Editing an antibody against a Clostridium DUF3606 protein

The target was a DUF3606 domain-containing protein from Clostridium, possibly one domain of it: MLGFKFKRKTGNKTYKAPLNYSIINLDEDDEINWWCKELSCTEEELIDAVNKVGNSTNRVKEYFGEN

The starting antibody Fv, with heavy (HC) and light (LC) chains each numbered sequentially: VH: QVQLVQSGAEVKKPGSSVKVSCKASGGSLSSSRVSWVRQAPGQGLEWMGWILVRYSYPNYAQKFQGRVIITADESSNTAYMELNSLKSEDTAVYYCAKPDLDRFRNDDGLAQILLDIWGQGTMVTVSS VL: DIVLTQTPLSLPVSLGDQASISCRSSQSLVDDGGNISLHWYLQKPGQSPKLLIYKASNRFSGVPDRFSGSGSGTDFTLKISRVEAEDLGVYFCSQSRGYISFTFGAGTKLELK

The two are predicted to dock like this:
Amino acid sequence: MLGFKFKRKTGNKTYKAPLNYSIINLDEDDEINWWCKELSCTEEELIDAVNKVGNSTNRVKEYFGEN
Amino acid sequence: QVQLVQSGAEVKKPGSSVKVSCKASGGSLSSSRVSWVRQAPGQGLEWMGWILVRYSYPNYAQKFQGRVIITADESSNTAYMELNSLKSEDTAVYYCAKPDLDRFRNDDGLAQILLDIWGQGTMVTVSS
Amino acid sequence: DIVLTQTPLSLPVSLGDQASISCRSSQSLVDDGGNISLHWYLQKPGQSPKLLIYKASNRFSGVPDRFSGSGSGTDFTLKISRVEAEDLGVYFCSQSRGYISFTFGAGTKLELK
Repeated sequence: MLGFKFKRKTGNKTYKAPLNYSIINLDEDDEINWWCKELSCTEEELIDAVNKVGNSTNRVKEYFGEN
Repeated sequence: QVQLVQSGAEVKKPGSSVKVSCKASGGSLSSSRVSWVRQAPGQGLEWMGWILVRYSYPNYAQKFQGRVIITADESSNTAYMELNSLKSEDTAVYYCAKPDLDRFRNDDGLAQILLDIWGQGTMVTVSS
Repeated sequence: DIVLTQTPLSLPVSLGDQASISCRSSQSLVDDGGNISLHWYLQKPGQSPKLLIYKASNRFSGVPDRFSGSGSGTDFTLKISRVEAEDLGVYFCSQSRGYISFTFGAGTKLELK
């Protein structure tokens, strides 16, 4: 559970859901924001995680301490 | 169609720095990654890093970590690559490149790092 | 880092020949989303590189059907069924798996014998 360990993102907009939930696509702003809302993280935290462990959703969740 | 136009050729002395610009027209850089790729004369392509322009968040190839600075200015629709502590082996053509996100929108997660829009290249010569 | 090994480095041909270029990766290029992150570029003399094939086998817009790509996992091939003069230049494979690293193969120069 990521919500209490990260800064709360101030995302009030509805974002387009990812086409593929197994990967995180940094080339789409809506997908970045959707994942930030889903993972309760900031854009910078999401981008840093992908840069370090790759675009696998599971690996990024592990990086944030989620299963 | 987005076009990328780079700054002109430069001649530099060893130990100095160079900063190459890459200005987009026909579309915004704001939601794109912009990559920098170099090519020494007669050699292959070497990726240096990219920047997510909207977030001003760069990622650097390990070889260039500590020497390269990639930045962007959303208001001027321009990305920059600065390479410090130049050596003769840094003599190369430097390219900026980006994906055409409009082409790959709504494709099955395909908006990966594809470099289908390239700048014209900037020759940087490092010599005494 | 993922290493891409291209063979041959130089491929002399006559016009009309079939040409075949190999790219081998040190690691699988299939990501968790099932995408194959191997791409081919052509660089003609004095020009910027141009995307030719993406995701191993998809021809980019405007690429003639004499070009075909194949492979999965670690072994990939680019074929030209009948080489034309406009096909001469240097072919690079590239990988973008997982956003962790970006690499290019060393290139294969397709040239007249």

All structures and effects here came from comparing computer predictions, and none was measured.

Design 1 put glutamate in place of HC Arg54 and alanine in place of HC Gly109, and was predicted to be strongly deleterious. The arginine had formed a salt bridge with the target's Asp29, while the glycine only grazed its Ile23. The variant could not be placed reliably, but setting one negative charge against another was a likely cause.

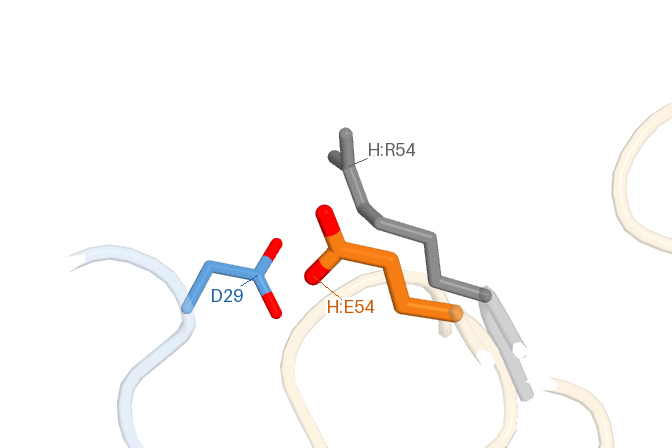
Glutamate (orange, the new side chain) in place of HC Arg54 (gray, the old), laid onto the template's pose near the target's Asp29 (blue). Each close-up shows one of several predicted models, with close polar atoms joined by dashes; the description keeps to bonds found in a majority of the models.

With arginine in place of HC Tyr55 and valine in place of HC Leu101, the modelled interface of design 2 deteriorated. The tyrosine had rested on the target's Ile32, Glu43 and Ile47, and the leucine on its Asp27. No dependable pose emerged, though a charged group may be a poor substitute for a ring between two isoleucines.

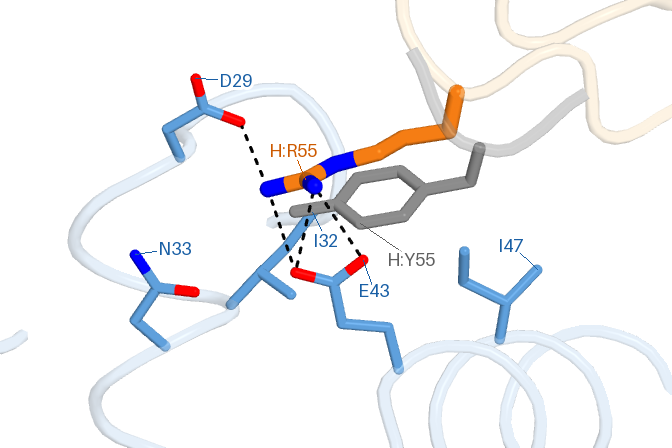
Arginine at HC 55, with the target's Asp29, Ile32, Asn33, Glu43 and Ile47.

Design 3 carried asparagine in place of LC Asp32 and lysine in place of LC Gly98, a strongly deleterious pair in the prediction. The aspartate had hydrogen-bonded to the target's Ser56, and the glycine had bonded backbone to backbone with its Asn55. Both edits may have disturbed the hold on this loop, but the new arrangement was uncertain.

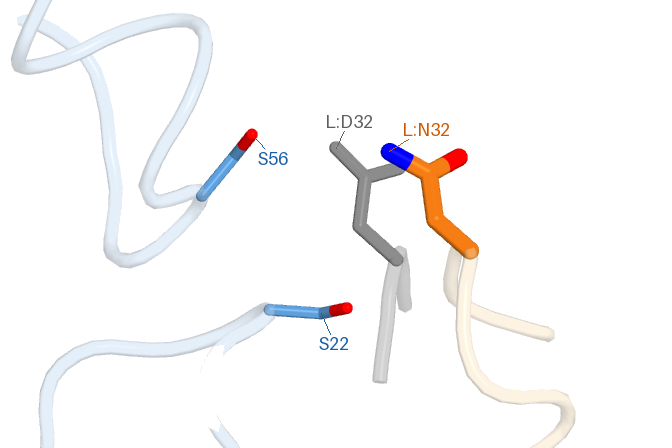
Asparagine at LC 32, overlaid on the template's pose, with the target's Ser22 and Ser56.

Tryptophan in place of HC Asp108 and histidine in place of HC Ala111 made design 4, and the modelled interface deteriorated. The aspartate had only brushed the target's Leu19 and Asn20, and the alanine its Asn25 and Asp27. Two rings may have crowded the third heavy-chain loop, CDR-H3, although there was no trustworthy pose to confirm it.

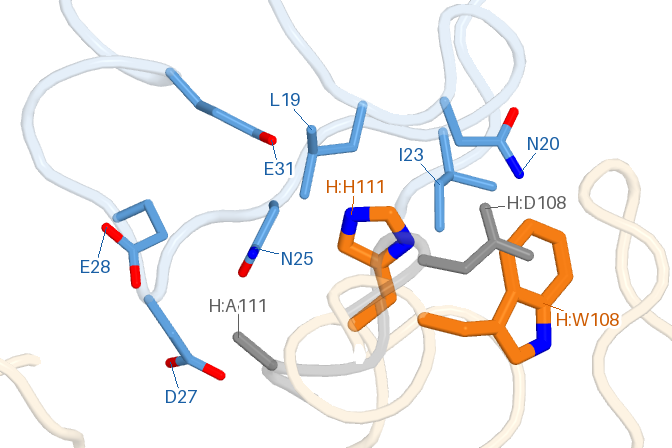
Tryptophan at HC 108 and histidine at HC 111, with target residues including Leu19, Asn20, Asn25 and Asp27.

Design 5, with leucine in place of HC Tyr55 and asparagine in place of LC Gly33, was predicted to be deleterious. Leucine offers less flat surface than the ring that had covered the target's Ile32 and Ile47, and the glycine's backbone had bonded to its Asn20. With the pose unresolved, either edit could have been responsible.

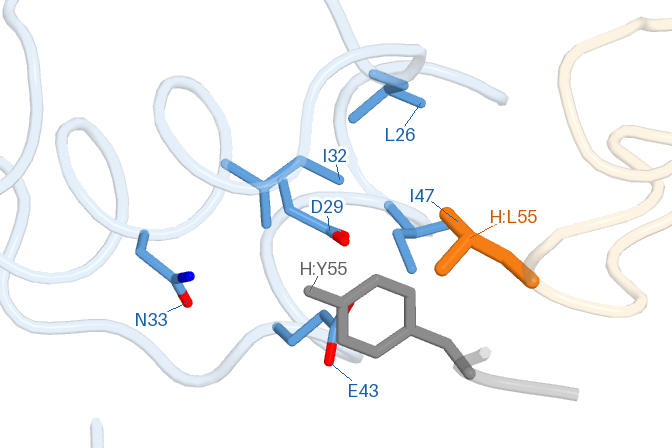
Leucine at HC 55, with target residues including Ile32, Glu43 and Ile47.

In design 6, glutamine in place of HC Gly109 came with arginine in place of LC Asn35, and the modelled interface deteriorated. Both original residues had lain at the edge of the target's Ile23. Longer side chains perhaps lacked room there, but their placement remained unclear.

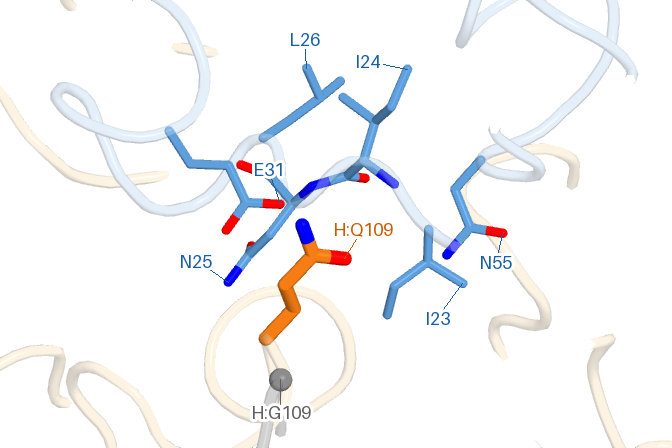
Glutamine at HC 109, overlaid on the template's pose, with target residues including Ile23 and Asn25.

Design 7 used tyrosine in place of HC Phe104 and serine in place of HC Gly109. The predicted effect was deleterious, and the pose doubtful. The phenylalanine had made no lasting contact, and the glycine very little. All three replacements of HC Gly109 had now fared poorly, suggesting a need for its small size or flexibility, though each came with another edit.

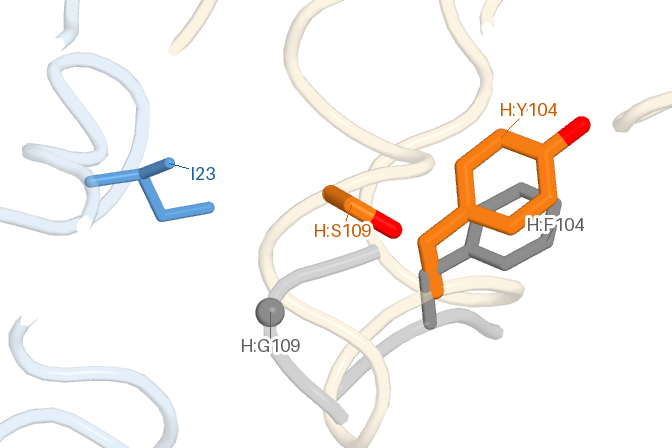
Serine at HC 109 and tyrosine at HC 104, with the target's Ile23.

The edits in design 8 were tyrosine in place of HC Gln112 and threonine in place of LC Asp32, and the modelled interface deteriorated sharply. The glutamine had just reached the target's Asp27, while the aspartate had bonded to its Ser56. No reliable pose was found, but the shared loss in designs 3 and 8 hinted that the aspartate's carboxylate mattered.

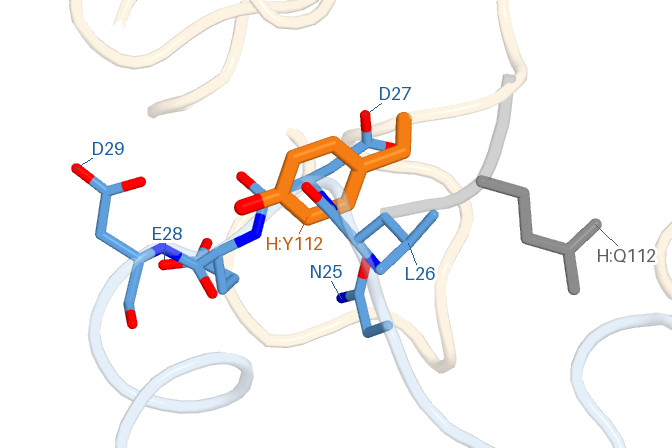
Tyrosine at HC 112, overlaid on the template's pose, with target residues Asn25 to Asp29.

Design 9 had glycine in place of both HC Leu110 and HC Ala111, which was predicted to be beneficial. The leucine had lacked a stable contact and the alanine had been marginal. Now HC Gly110 brushed the target's Asn25, and the backbone of HC Gly111 bonded to its Asn55. Elsewhere, HC Tyr57, HC Asp107 and LC Asp32 gained contacts with the target's Asn51, Leu19 and Asn58, respectively. Shedding side chains probably let CDR-H3 settle closer. This design became the template.

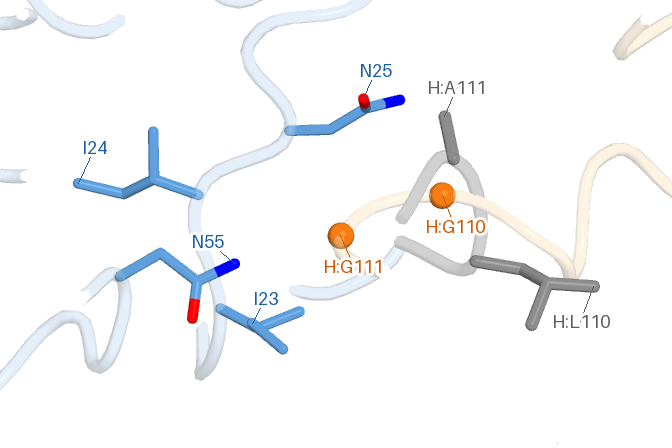
Glycines at HC 110 and 111, with the old binder laid onto the new pose beside the target's Ile23, Ile24, Asn25 and Asn55.

Phenylalanine in place of HC Tyr55, with methionine in place of HC Gln112, proved strongly deleterious in the prediction for design 10. The ring kept its three target partners, and the methionine still grazed the target's Asp27. HC Arg105 even gained a salt bridge to the target's Glu28. However, HC Tyr57 lost its bond to the target's Asp48 and its contact with Asn51, and HC Gly111 lost its bond to Asn55. The cost seemed to arise away from the edited sites.

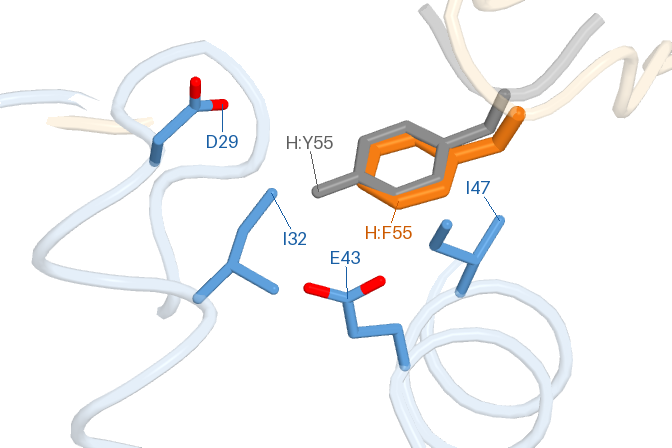
Phenylalanine at HC 55, with the target's Asp29, Ile32, Glu43 and Ile47.

Design 11 placed valine in place of LC Asn35 and tyrosine in place of LC Gly98, and the modelled interface deteriorated greatly. In this template, the asparagine had bonded to the target's Asn20 and Ser22 and leaned on Ile23. Valine, with no polar group, kept none of this. The tyrosine preserved the backbone bond to the target's Asn55, but the pose shifted and the contacts with its Leu19 and Asn58 disappeared.

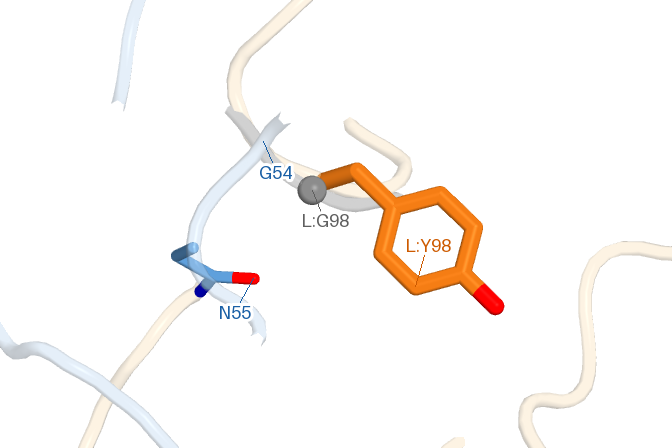
Tyrosine at LC 98, with the target's Gly54 and Asn55.

With histidine in place of HC Asn59 and phenylalanine in place of LC Tyr99, the modelled interface improved in design 12. The asparagine had hardly reached the target's Asn51, whereas the larger histidine packed against it and hydrogen-bonded, as did the backbone of HC Pro58. Phenylalanine gave up a bond to the backbone of the target's Leu26 and a contact with Val50, but stayed on Leu26 and Asn55 and added Asp27. The hydroxyl therefore looked dispensable. Both edits entered the template.

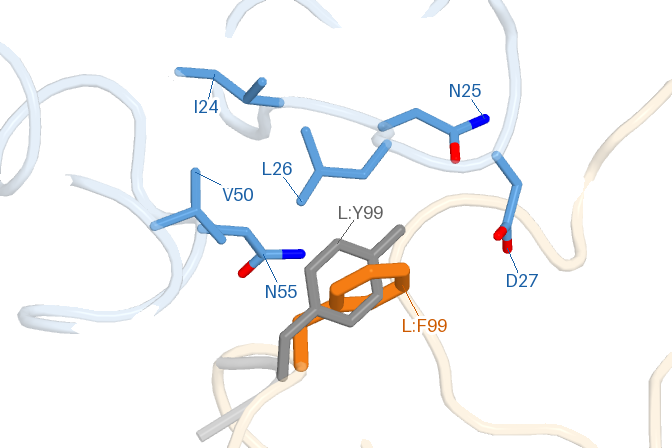
Phenylalanine at LC 99, with target residues including Leu26, Asp27, Val50 and Asn55.

Design 13 introduced proline in place of HC Leu114 and valine in place of LC Phe102, and was predicted to be beneficial. Neither position had a persistent target contact before or after, so the effect was presumably indirect, perhaps through loop shape. HC Gly110 gained a backbone bond to the target's Asn25, LC Asp31 bonded to its Asn55, and HC Tyr57 packed against its Glu44. Several contacts with the target's Asn51 were lost, including both recent hydrogen bonds. The pair was carried forward.

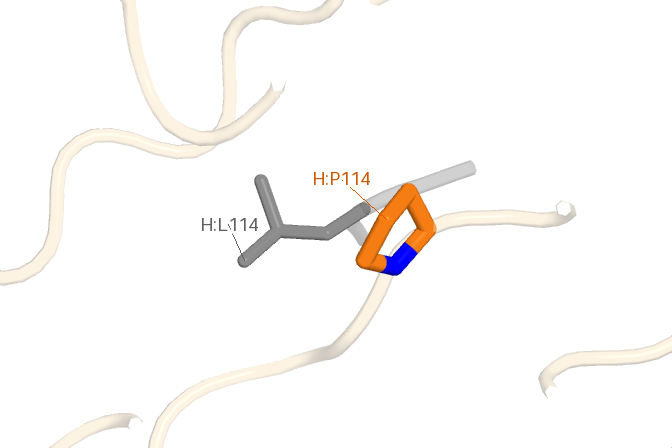
Proline at HC 114, with no target residue close enough to draw.

Arginine in place of HC Tyr57 and glutamate in place of HC Asp107 gave design 14, whose modelled interface deteriorated severely. The tyrosine had lain along the target's helix at Glu44, Ile47 and Asp48, bonding to the last. The aspartate had no consistent contact in this template. Without a credible pose, the contacts could not assign the blame.

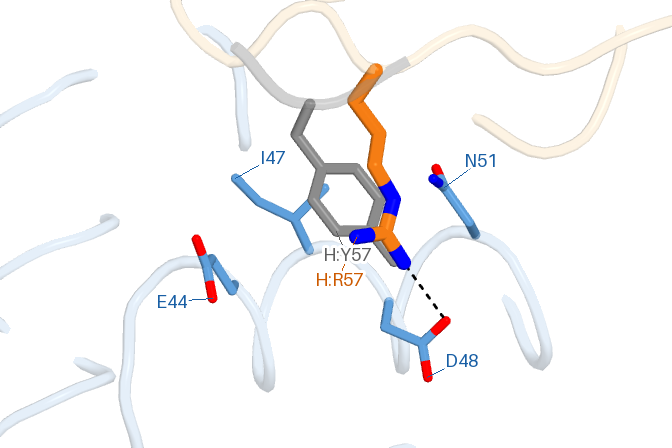
Arginine at HC 57, with the target's Glu44, Ile47, Asp48 and Asn51.

Design 15 paired arginine in place of HC Tyr57 with glycine in place of HC Ser56, and was predicted to be neutral. HC 56 stayed clear of the target. The arginine kept the packing on the target's Glu44 and Ile47 and turned the bond with Asp48 into a salt bridge, suiting this acidic helix. In design 14, then, either the glutamate did the harm or arginine needed a flexible neighbour. The template stayed unchanged.

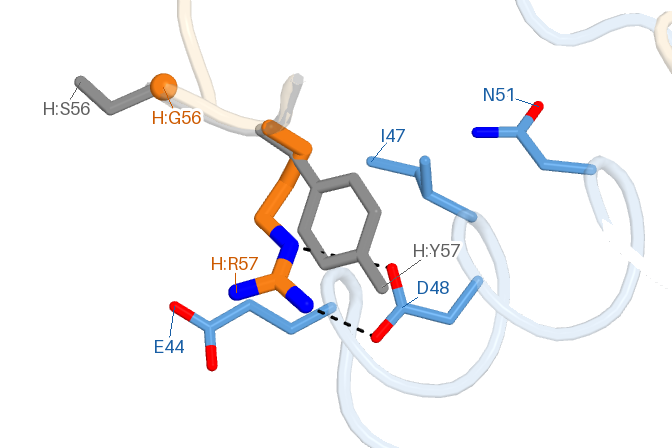
Arginine at HC 57 and glycine at HC 56, with the target's Glu44, Ile47, Asp48 and Asn51.

For design 16, valine in place of LC Asp31 and serine in place of LC Gly98 were predicted to be highly deleterious. Both original residues had hydrogen-bonded to the target's Asn55. Valine lost contact and serine merely brushed that loop. LC Phe99 shifted from the target's Asn25 to Asn55, and HC Gly110 also let go of Asn25. The polar links to both asparagines appeared to depend on one another.

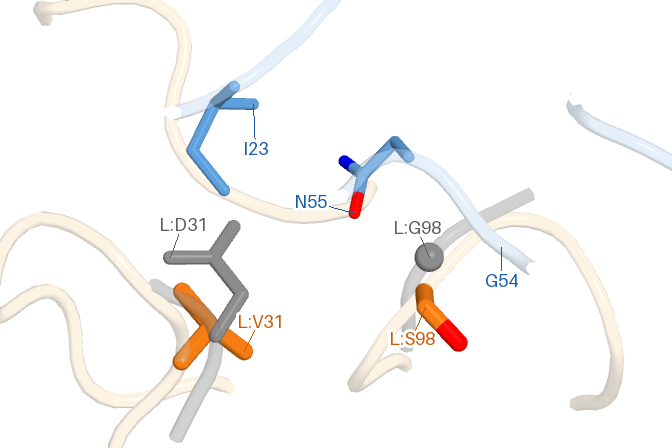
Serine at LC 98 and valine at LC 31, with the target's Ile23, Gly54 and Asn55.

Design 17 took lysine in place of HC Ile113 and aspartate in place of LC Ile100, and the modelled interface deteriorated steeply. The lysine retained the packing on the target's Asp27 and added a backbone bond. The aspartate, however, left the target's Val53 and Gly54, which isoleucine had covered, for Asn51. A charge probably suited that nonpolar patch poorly, and a new bond from LC Gly33 to the target's Asn20 did not compensate.

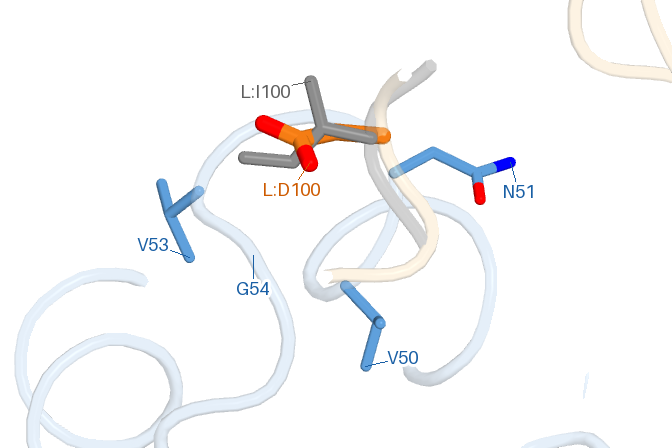
Aspartate at LC 100, with the target's Val50, Asn51, Val53 and Gly54.

Leucine in place of HC His59 and asparagine in place of LC Phe99 made design 18 strongly deleterious in the prediction. Leucine still met the target's Asn51. The phenylalanine had spanned the target's Asn25, Leu26, Asp27 and Val50, but the small, polar asparagine only skimmed Asn51 and Asn55. Bonds to the target's Asn25 and Asn55 vanished too, suggesting that the ring had steadied its surroundings.

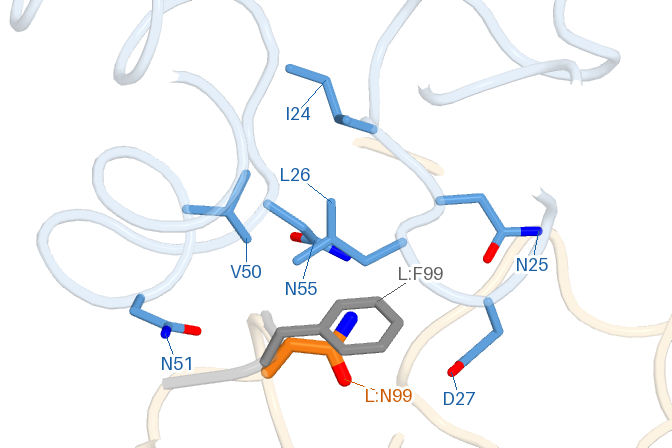
Asparagine at LC 99, with target residues including Asn25, Leu26, Asp27 and Val50.

The best overall was design 13, carrying HC His59, Gly110, Gly111 and Pro114 with LC Phe99 and Val102. Its modelled interface was confidently placed and greatly improved over the start: VH: QVQLVQSGAEVKKPGSSVKVSCKASGGSLSSSRVSWVRQAPGQGLEWMGWILVRYSYPHYAQKFQGRVIITADESSNTAYMELNSLKSEDTAVYYCAKPDLDRFRNDDGGGQIPLDIWGQGTMVTVSS VL: DIVLTQTPLSLPVSLGDQASISCRSSQSLVDDGGNISLHWYLQKPGQSPKLLIYKASNRFSGVPDRFSGSGSGTDFTLKISRVEAEDLGVYFCSQSRGFISVTFGAGTKLELK

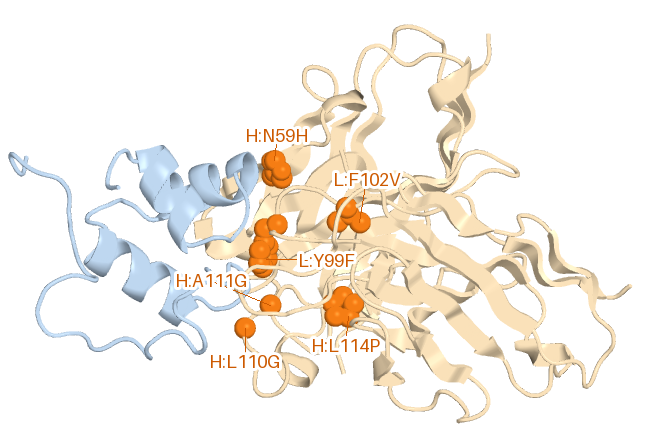
The final complex, target in pale blue and binder in pale orange, with side chains that differ from the start as orange spheres.

The predictions favored nonpolar cover for the target's hydrophobic patches: HC Leu52 on Leu26 and Ile47, HC Tyr55 on Ile32 and Ile47, an aromatic ring at LC 99 over Leu26 and Val50, and LC Ile100 on Val53 and Gly54. They also favored positive partners for its acids, with HC Arg33, Arg54 and Arg105 meeting the target's Asp27, Asp29 and Glu28. HC 57 suited tyrosine against the target's Asp48, with arginine a match only alongside HC Gly56, and HC His59 covered the target's Asn51.

Against the target's loops, the predictions favored small or hydrogen-bonding residues: glycines at HC 109 to 111 and LC 98, aspartates at LC 31 and 32 for the target's Asn55 and Ser56, and asparagine at LC 35. HC Pro114 and LC Val102 seemed to help together from outside the interface. Since edits came in pairs, individual preferences remain inferences, but the predictions argued against a negative charge facing the target's Asp29, charged or small polar residues on its hydrophobic patches, and added bulk at the tip of CDR-H3.